The target was a DUF427 domain-containing protein from Rhodospirillales. Its binding site combined a short helical stretch near the N-terminus with several strands and loops, presenting a mixture of aromatic rings, prolines and charged side chains. The binder was a nanobody, numbered here sequentially along its chain and not by an antibody scheme.

Target sequence: MHGVMVMGPGPGYEKYPEHTVHLERDDRRIQVNFQGVTIADTRNAIMLHEAGYDPVAYIPRGDVRTELLSETSRETHCPFKGYASYWSIEVGDKTAENAAWAYPRSYEEVTELADCIAFDKRFVEVVVVSEH

Starting nanobody: QVQLVETGGGSVQAGDSLTLSCAASERLSPLLDVGWYRQVPGKEREPVAALDSFSDRTNYADSVEGRFTISRDNAKNTMYLRMSSLKPEDTAVYYCAAIRTHNPGYKLDYWGQGTQVTVSS

This is the structural model for those sequences.
């Protein structure tokens, strides 16, 4: 795991104290598929529930096929979560640019996400695997 | 479901001022940046002005810097574009937008229907 830095409280809450971010452990089996290939498979996702957005599955890095990911130079900032780093997904000749991200520099409210990767549903399919 | 409705467009003479308004049907998330875009037929929409929801910093296209001012009134769920010293090249359909910029992975954009601004010489 690349260096994880906890940056203290998110500054966004000073301006928007009513904003909510809630993390929920999810023990369902979740798979992420790209171009017919499963690139992540976990029973230990952290579901991020953020006001104004649909839930996002954050998948522990150990459950992601990181050999299929190539880190890019893209960085974005969220005043509630921290600084996002990005990867492209590469399977065969297919590439989804900047379609995965993580918050290795996270604010203290979401430090549980620091070792997790999330995926852009516009490029991948995130499925809950039925086991019964 | 948020709806954005623009008003204030019309036909004016070069040198005139106009203020465009964009009313939202409900309170917008504070994480959505607000902006104005314009489009001339046959061309892509281009950004005109933007207001960052966290920092309150404004950004303007070079062609309108110093002449246009974006603002918003969160209590009224309304965004504004004050346009002064209008030129014929400002003629376009103007769209307001509320666009997610602080969360990767989702595209959640709200766009108005557009309002025509026509500037005659």

All structures and effects described here came from computation, and none was measured in an experiment. Each round edited the best design so far, called the template, and was judged against it. Edits always refer to nanobody residues.

The first round made Ser55Gly+Asn103Asp. Ser55, in CDR2, had no steady contact with the target, while Asn103, in CDR3, hydrogen-bonded to the target's Glu50 and Lys81 and lay against its Tyr53. The pair was flagged as lowering predicted affinity, and the starting design remained the template. No reliable pose emerged. Aspartate cannot donate a hydrogen bond as asparagine does, and its charge may have repelled the target's Glu50, although the glycine could also have loosened CDR2.

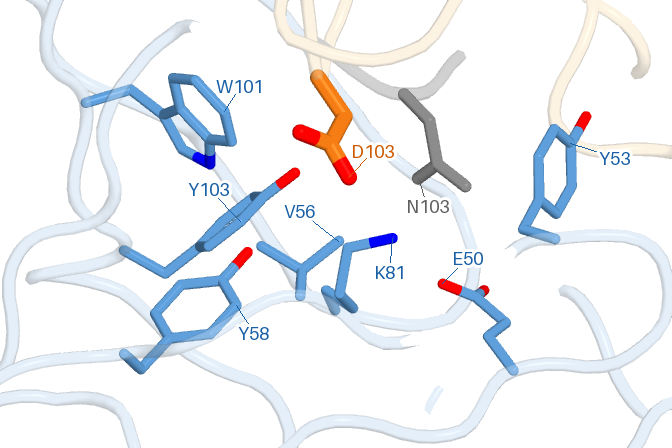
Asn103Asp near the target's Glu50, Tyr53 and Lys81, with the old side chain in gray, the new one in orange and target residues in blue. In every panel, a dashed line is a polar contact in that particular model; a bond that most other predictions lack is treated as absent in the text.

Round two made Arg57Ile+His102Lys. Arg57, in CDR2, had no lasting contact, and His102, in CDR3, hydrogen-bonded to the backbone of the target's His77. Modeling suggested that the binder gained a great deal of affinity, and this variant became the template. Ile57 also made no steady contact, Lys102 rested on the target's Pro79, and the binder's Gly105 gained a backbone hydrogen bond to the target's Arg122. The flexible lysine may have let CDR3 settle more comfortably, but neither edit was tested alone.

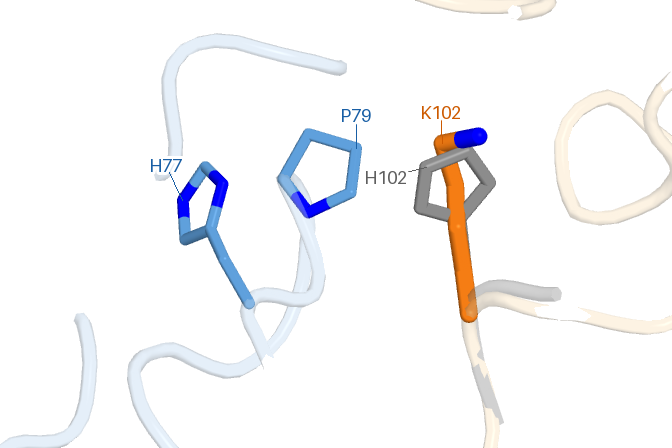
His102Lys beside the target's His77 and Pro79.

Round three made Leu32Tyr in CDR1, where the leucine only grazed the target's Tyr53. The edit was predicted to render the binder much less potent at binding, and it was dropped. The variant could not be placed with confidence. So slight an original contact did little to explain the loss; perhaps the larger ring disturbed the packing of the nanobody's own loops.

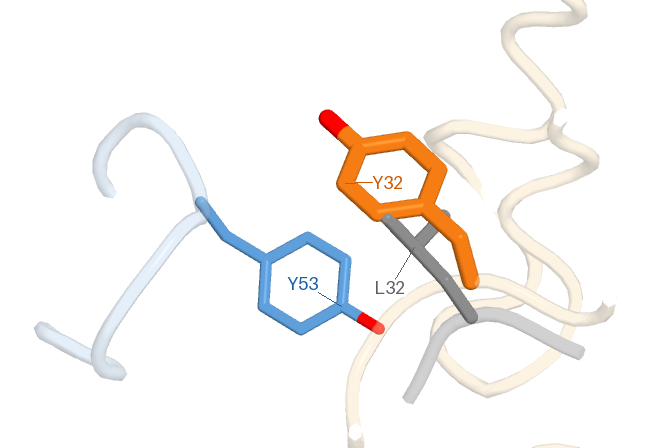
Leu32Tyr beside the target's Tyr53.

Round four made Phe54Trp in CDR2. The phenylalanine lay against the target's Pro11, Gly12 and Pro79, with a backbone hydrogen bond to its Lys15. With this edit, the modeled association deteriorated sharply, so the template stood. Tryptophan kept the hydrogen bond and touched the target's Pro11, His77 and Pro79, but no longer its Gly12. Prolines and glycine offer good surfaces for an aromatic ring, yet this spot seemed to fit the shape of phenylalanine better than that of the larger indole.

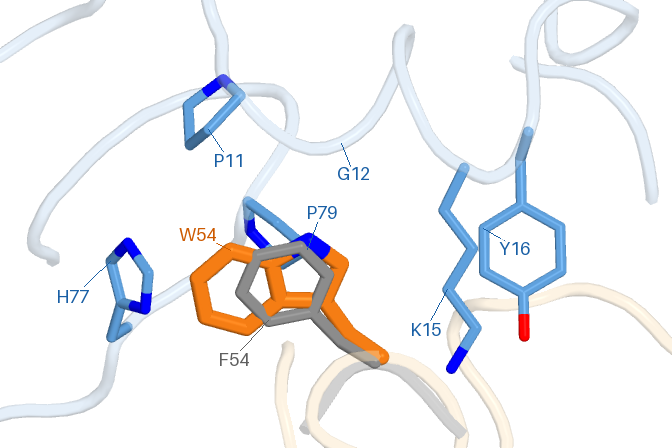
Phe54Trp among the target's Pro11, Gly12, Lys15, His77 and Pro79.

Round five made Phe54Leu, replacing the same ring between the target's Pro11, Gly12 and Pro79 with an aliphatic side chain. The variant was predicted to bind far less strongly than the template and was set aside. It had no dependable pose. Hydrophobicity alone was evidently not enough, probably because branched leucine lacks the flat face and reach of phenylalanine.

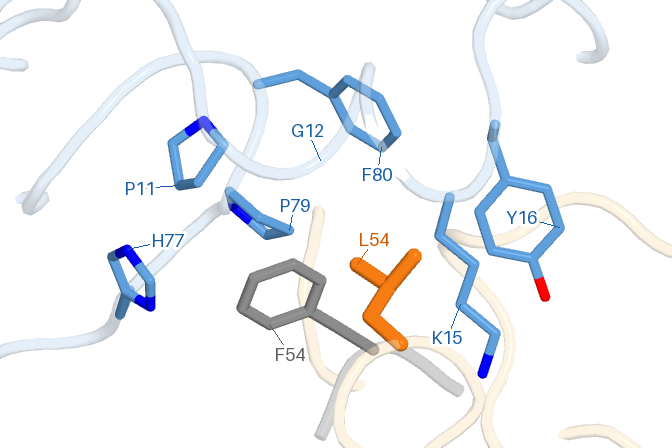
Phe54Leu among the target's Pro11, Gly12, Lys15 and Pro79.

Round six made Ser53Val+Lys107Ile. Ser53, in CDR2, formed backbone hydrogen bonds with the target's Lys15 and Tyr16, and Lys107, in CDR3, brushed its Arg122. The computed interaction was undermined, and neither edit was kept. Val53 retained only the bond to the target's Tyr16, while Ile107 remained marginal. The binder's Phe54 also left the target's Pro11 and met its Tyr16 and Phe80. A branched valine may have displaced the neighboring ring, though a contribution from Ile107 could not be excluded.

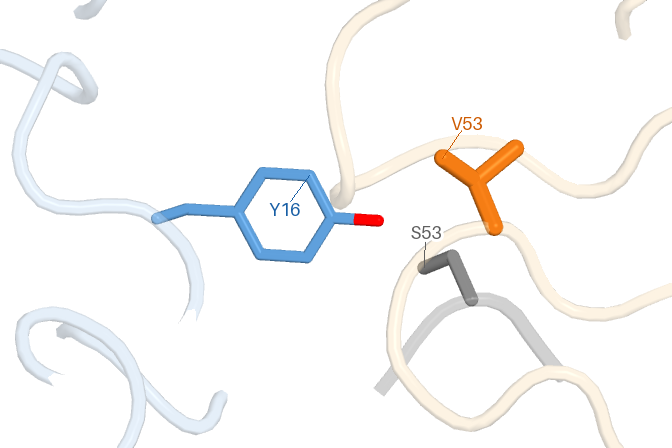
Ser53Val beside the target's Tyr16.

Round seven made Leu31Val+Tyr106Phe. In the template, Leu31 of CDR1 nestled among the target's His19, Glu50, Tyr53 and Phe80, and Tyr106 of CDR3 leaned on its Arg122. Predicted affinity went down, leaving the template unchanged. Val31 still reached the target's His19 and Phe80 but not its Glu50 or Tyr53, and Phe106 only skimmed its Asp120 and Arg122. Each edit shortened a side chain, so thinner packing at either position could have been responsible.

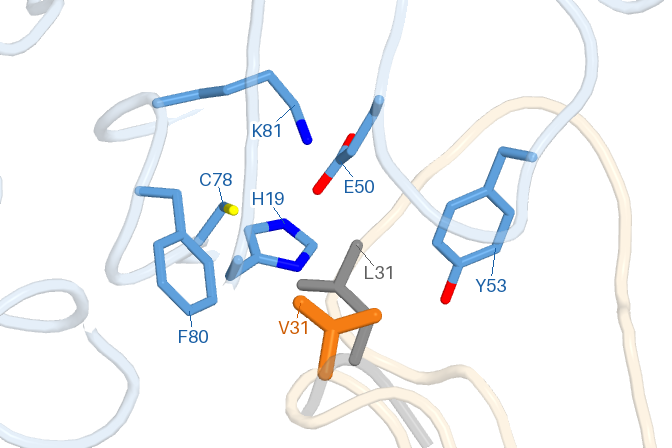
Leu31Val among the target's His19, Glu50, Tyr53 and Phe80.

Round eight made Pro30Leu+Tyr106Gln. Pro30, in CDR1, sat against the target's Tyr16, His19 and Phe80, while Tyr106 lay on its Arg122. Modeling suggested that the binder lost much of its affinity, and the pair was discarded. Leu30 touched only the target's Tyr16, and Gln106 moved to its Tyr53 and Asp54, hydrogen-bonding to the latter's backbone. The binder's Arg100 gained a hydrogen bond to the backbone of the target's Gly52, but the binder's Leu31 lost the target's Glu50, and the bond from Gly105 to the target's Arg122 disappeared. The new polar contacts apparently could not repay the lost ones, including the compact proline's fit against aromatic rings.

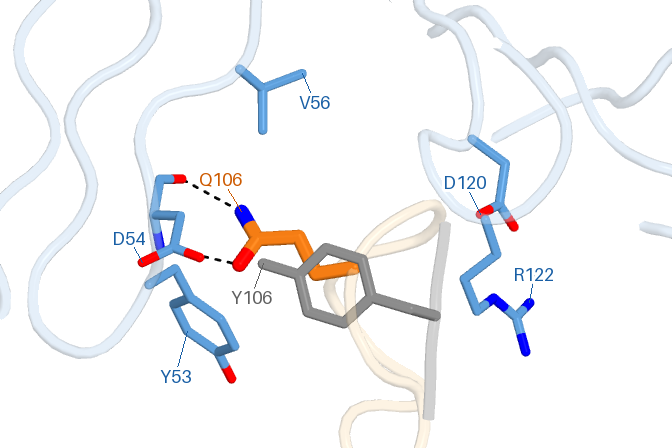
Tyr106Gln near the target's Tyr53, Asp54 and Arg122.

Round nine made Ser55Thr+Arg100Ile. Ser55 still had no regular target contact, and Arg100, in CDR3, lay against the target's Tyr53. The pair was predicted to make the binder more potent at binding, and both edits entered the template. Thr55 made no steady contact, and Ile100 kept the packing on the target's Tyr53. The binder's Lys107 now rested on the target's Arg122, while the backbone bond from Gly105 to that arginine was lost. Isoleucine may have covered the tyrosine ring with less cost in flexibility and desolvation than arginine, though the threonine could have shared the credit.

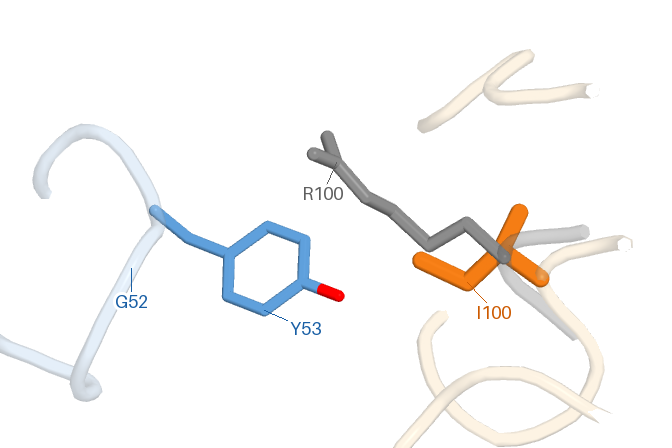
Arg100Ile beside the target's Gly52 and Tyr53.

Round ten made Arg27Lys in CDR1, where the arginine formed a salt bridge with the target's Glu18. With this edit, the predicted association seemed to hold, and the template kept its arginine. Lys27 made only glancing contact with the glutamate. The salt bridge therefore appeared to contribute little, or the retained positive charge was sufficient.

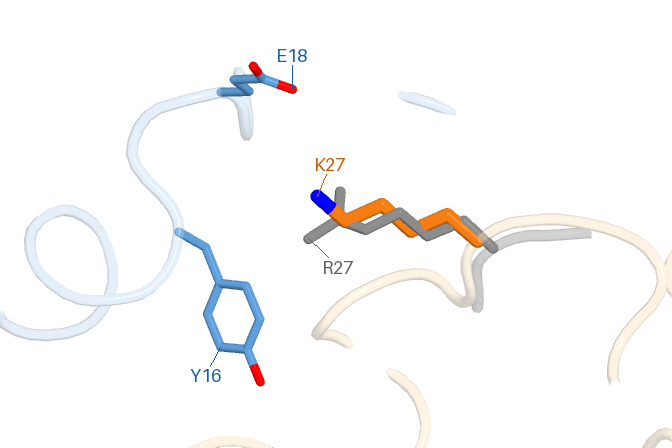
Arg27Lys near the target's Tyr16 and Glu18.

Round eleven made Phe54Asn. In this template the ring touched the target's Pro11, Gly12, His77 and Pro79, and the backbone still bonded to its Lys15. In the model, the variant bound less strongly than the template, and it was not retained. Asn54 kept only the contact with the target's Pro79. A small polar amide presumably could not cover the surface that the ring had, although the contacts did not explain why it cost less than leucine or tryptophan.

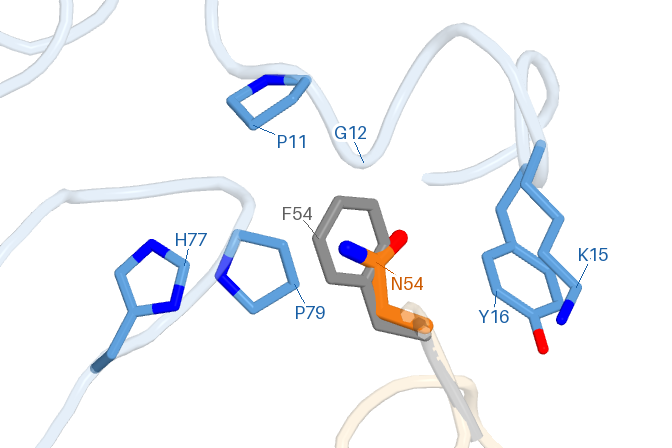
Phe54Asn among the target's Pro11, Gly12, Lys15, His77 and Pro79.

Round twelve made Pro30Arg+Phe54Leu. The proline had lain on the target's Tyr16, His19 and Phe80, and the phenylalanine had spanned its Pro11, Gly12, His77 and Pro79. The predicted interaction was severely undermined, and the template stayed. No trustworthy pose was found. Phe54Leu alone had been very costly in an earlier template, so the result said little about arginine at position 30.

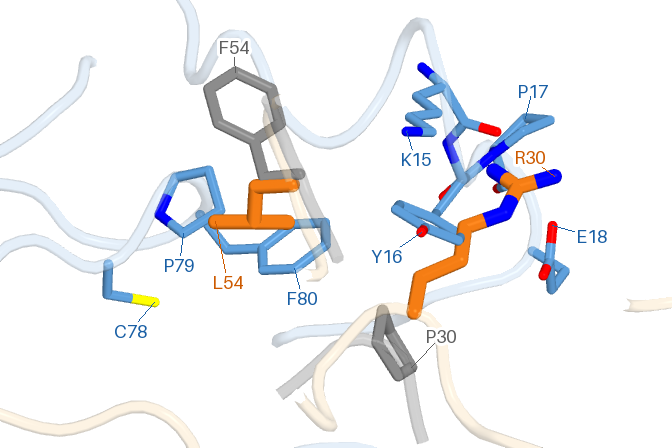
Pro30Arg+Phe54Leu laid onto the earlier design's pose, near the target's Lys15, Tyr16, Pro79 and Phe80.

Round thirteen made Arg27Tyr+Phe54Ala, changing the residue paired with the target's Glu18 and the ring lying between its Pro11 and Pro79. This combination was flagged for a large fall in predicted affinity and was rejected. Its placement on the target was uncertain. Reducing the ring to a methyl group was a likely cause, given the other edits at position 54, but the loss of charge at position 27 may have added to it.

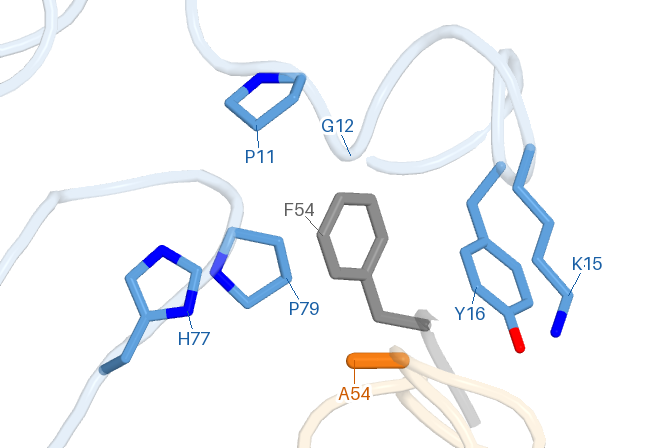
Phe54Ala among the target's Pro11, Gly12, His77 and Pro79.

Round fourteen made Leu31Ser+Gly105Asn. Leu31 filled the space among the target's His19, Glu50, Tyr53 and Phe80, while Gly105, in CDR3, lightly touched its Trp101, Asp120 and Arg122. Modeling suggested a steep loss of affinity, so neither edit was carried forward. Ser31 contacted only the target's Tyr53, now with a hydrogen bond, and Asn105 pressed on its Val56 and Trp101. The binder's Asn103 lost its bond to the target's Lys81. As with valine, shrinking position 31 probably left space unfilled, and a side chain at 105 may also have shifted CDR3.

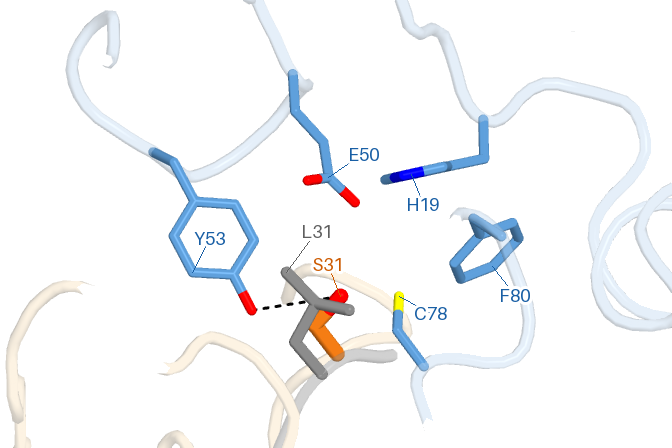
Leu31Ser among the target's His19, Glu50, Tyr53 and Phe80.

Round fifteen made Pro30Ile+Pro104Thr. Pro30 rested on the target's Tyr16, His19 and Phe80, and Pro104, in CDR3, on its Tyr86 and Trp101. The edits rendered the binder far less potent in predicted binding, and the template was kept. The model gave no convincing pose. Prolines both restrain loops and stack well on aromatic rings, so either replacement could have cost shape as well as contact.

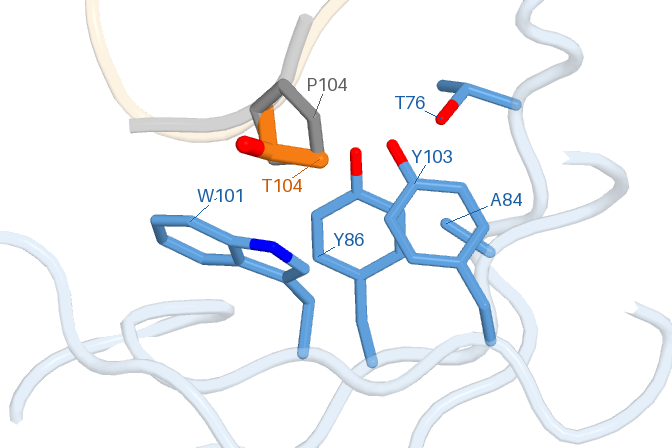
Pro104Thr near the target's Tyr86 and Trp101.

Round sixteen made Phe54Ile+Ile100Tyr. Phe54 covered the target's Pro11, Gly12, His77 and Pro79, and Ile100 lay on its Tyr53. With these edits, the computed association worsened greatly, and both were abandoned. No pose could be assigned reliably. Isoleucine probably shared leucine's poor fit at position 54, which left the effect of Tyr100 unresolved.

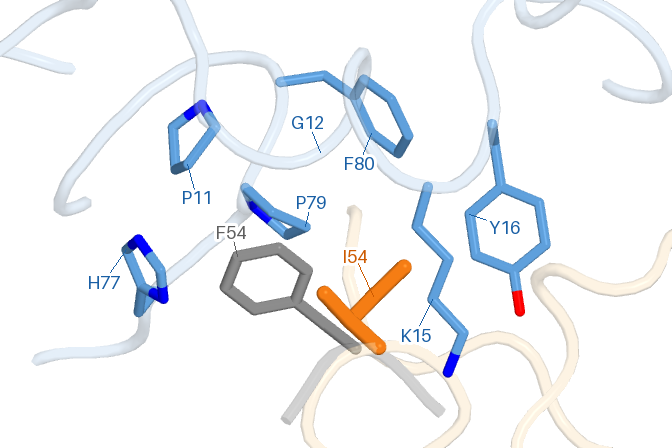
Phe54Ile among the target's Pro11, Gly12, His77 and Pro79.

Round seventeen made Phe54Leu+Leu108Val, altering the same CDR2 ring along with a CDR3 leucine that touched the target's Tyr53. The variant was expected to bind much less strongly than the template and went no further. Its binding mode was again unclear. The known cost of Phe54Leu could account for this, so Val108 could not be judged separately.

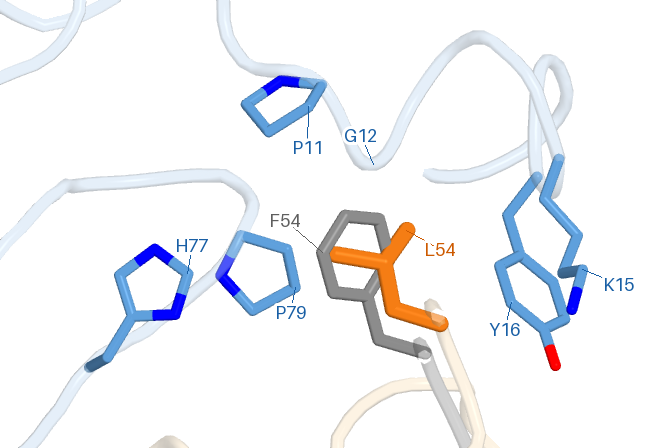
Phe54Leu near the target's Pro11, Gly12, Lys15, His77 and Pro79.

Round eighteen made Asn103His in CDR3, where the asparagine hydrogen-bonded to the target's Glu50 and Lys81. The predicted interaction was reinforced by this edit, and the variant became the template. His103 gave up those hydrogen bonds and lay against the target's Tyr53, while the binder's Lys102 gained a backbone hydrogen bond to the target's Lys81. Ring packing and the neighboring backbone bond apparently outweighed what was lost. Unlike the aspartate of round one, histidine also brought no negative charge toward the target's Glu50.

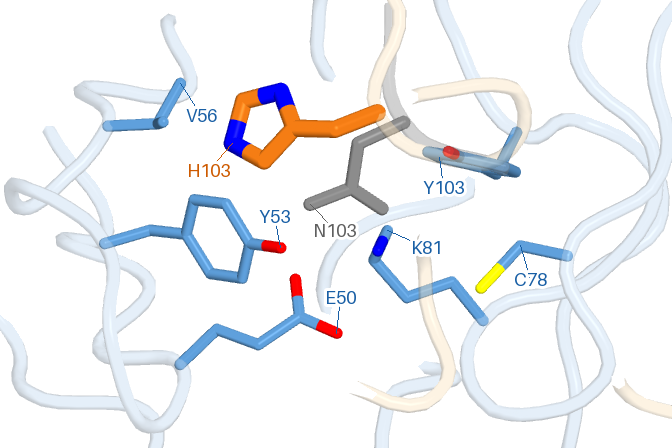
Asn103His among the target's Glu50, Tyr53 and Lys81.

The best design overall carried Ser55Thr+Arg57Ile+Arg100Ile+His102Lys+Asn103His. It was predicted to bind far better than the starting nanobody, with a confidently modeled interface.

Final nanobody: QVQLVETGGGSVQAGDSLTLSCAASERLSPLLDVGWYRQVPGKEREPVAALDSFTDITNYADSVEGRFTISRDNAKNTMYLRMSSLKPEDTAVYYCAAIITKHPGYKLDYWGQGTQVTVSS

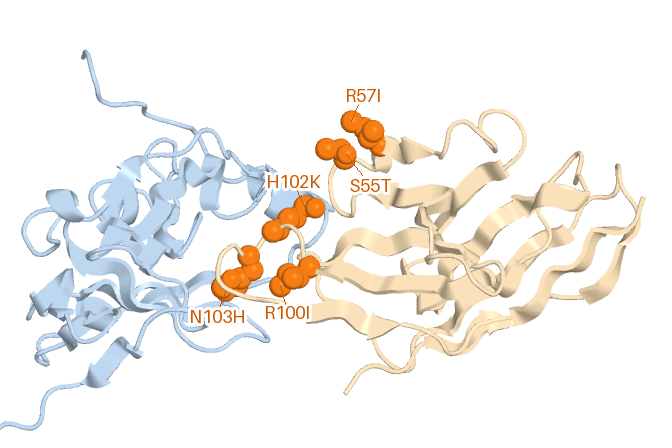
The whole final complex, with the target in pale blue, the binder in pale orange and the side chains that differ from the start as orange spheres.

For this target, the predictions favored close packing on its prolines and aromatic rings. The clearest preference was for phenylalanine at binder position 54, across the target's Pro11, Gly12, His77 and Pro79; larger, aliphatic and polar replacements all lowered predicted affinity. Beside it, the favored designs kept Ser53, whose backbone bonded to the target's Lys15 and Tyr16, and Asp56, whose salt bridge to the target's Lys15 was never tested. In CDR1 they kept Pro30 and a full-length Leu31 against the target's His19 and Phe80, although the evidence for both came from paired edits. Position 27 accepted either arginine or lysine near the target's Glu18.

In CDR3, the predictions favored histidine at 103, which joined Ile100 and Tyr106 around the target's Tyr53. They also favored designs with Lys102 along the target's Cys78 and Pro79, and Pro104 on its Tyr86 and Trp101. Of the retained edits, only Asn103His was isolated, and Thr55 and Ile57 had no steady contacts to explain their role. The changes to avoid were replacing Phe54 and putting tyrosine at 32 and, with less certainty, shrinking Leu31, removing the interface prolines, branching position 53 or placing an acid at 103.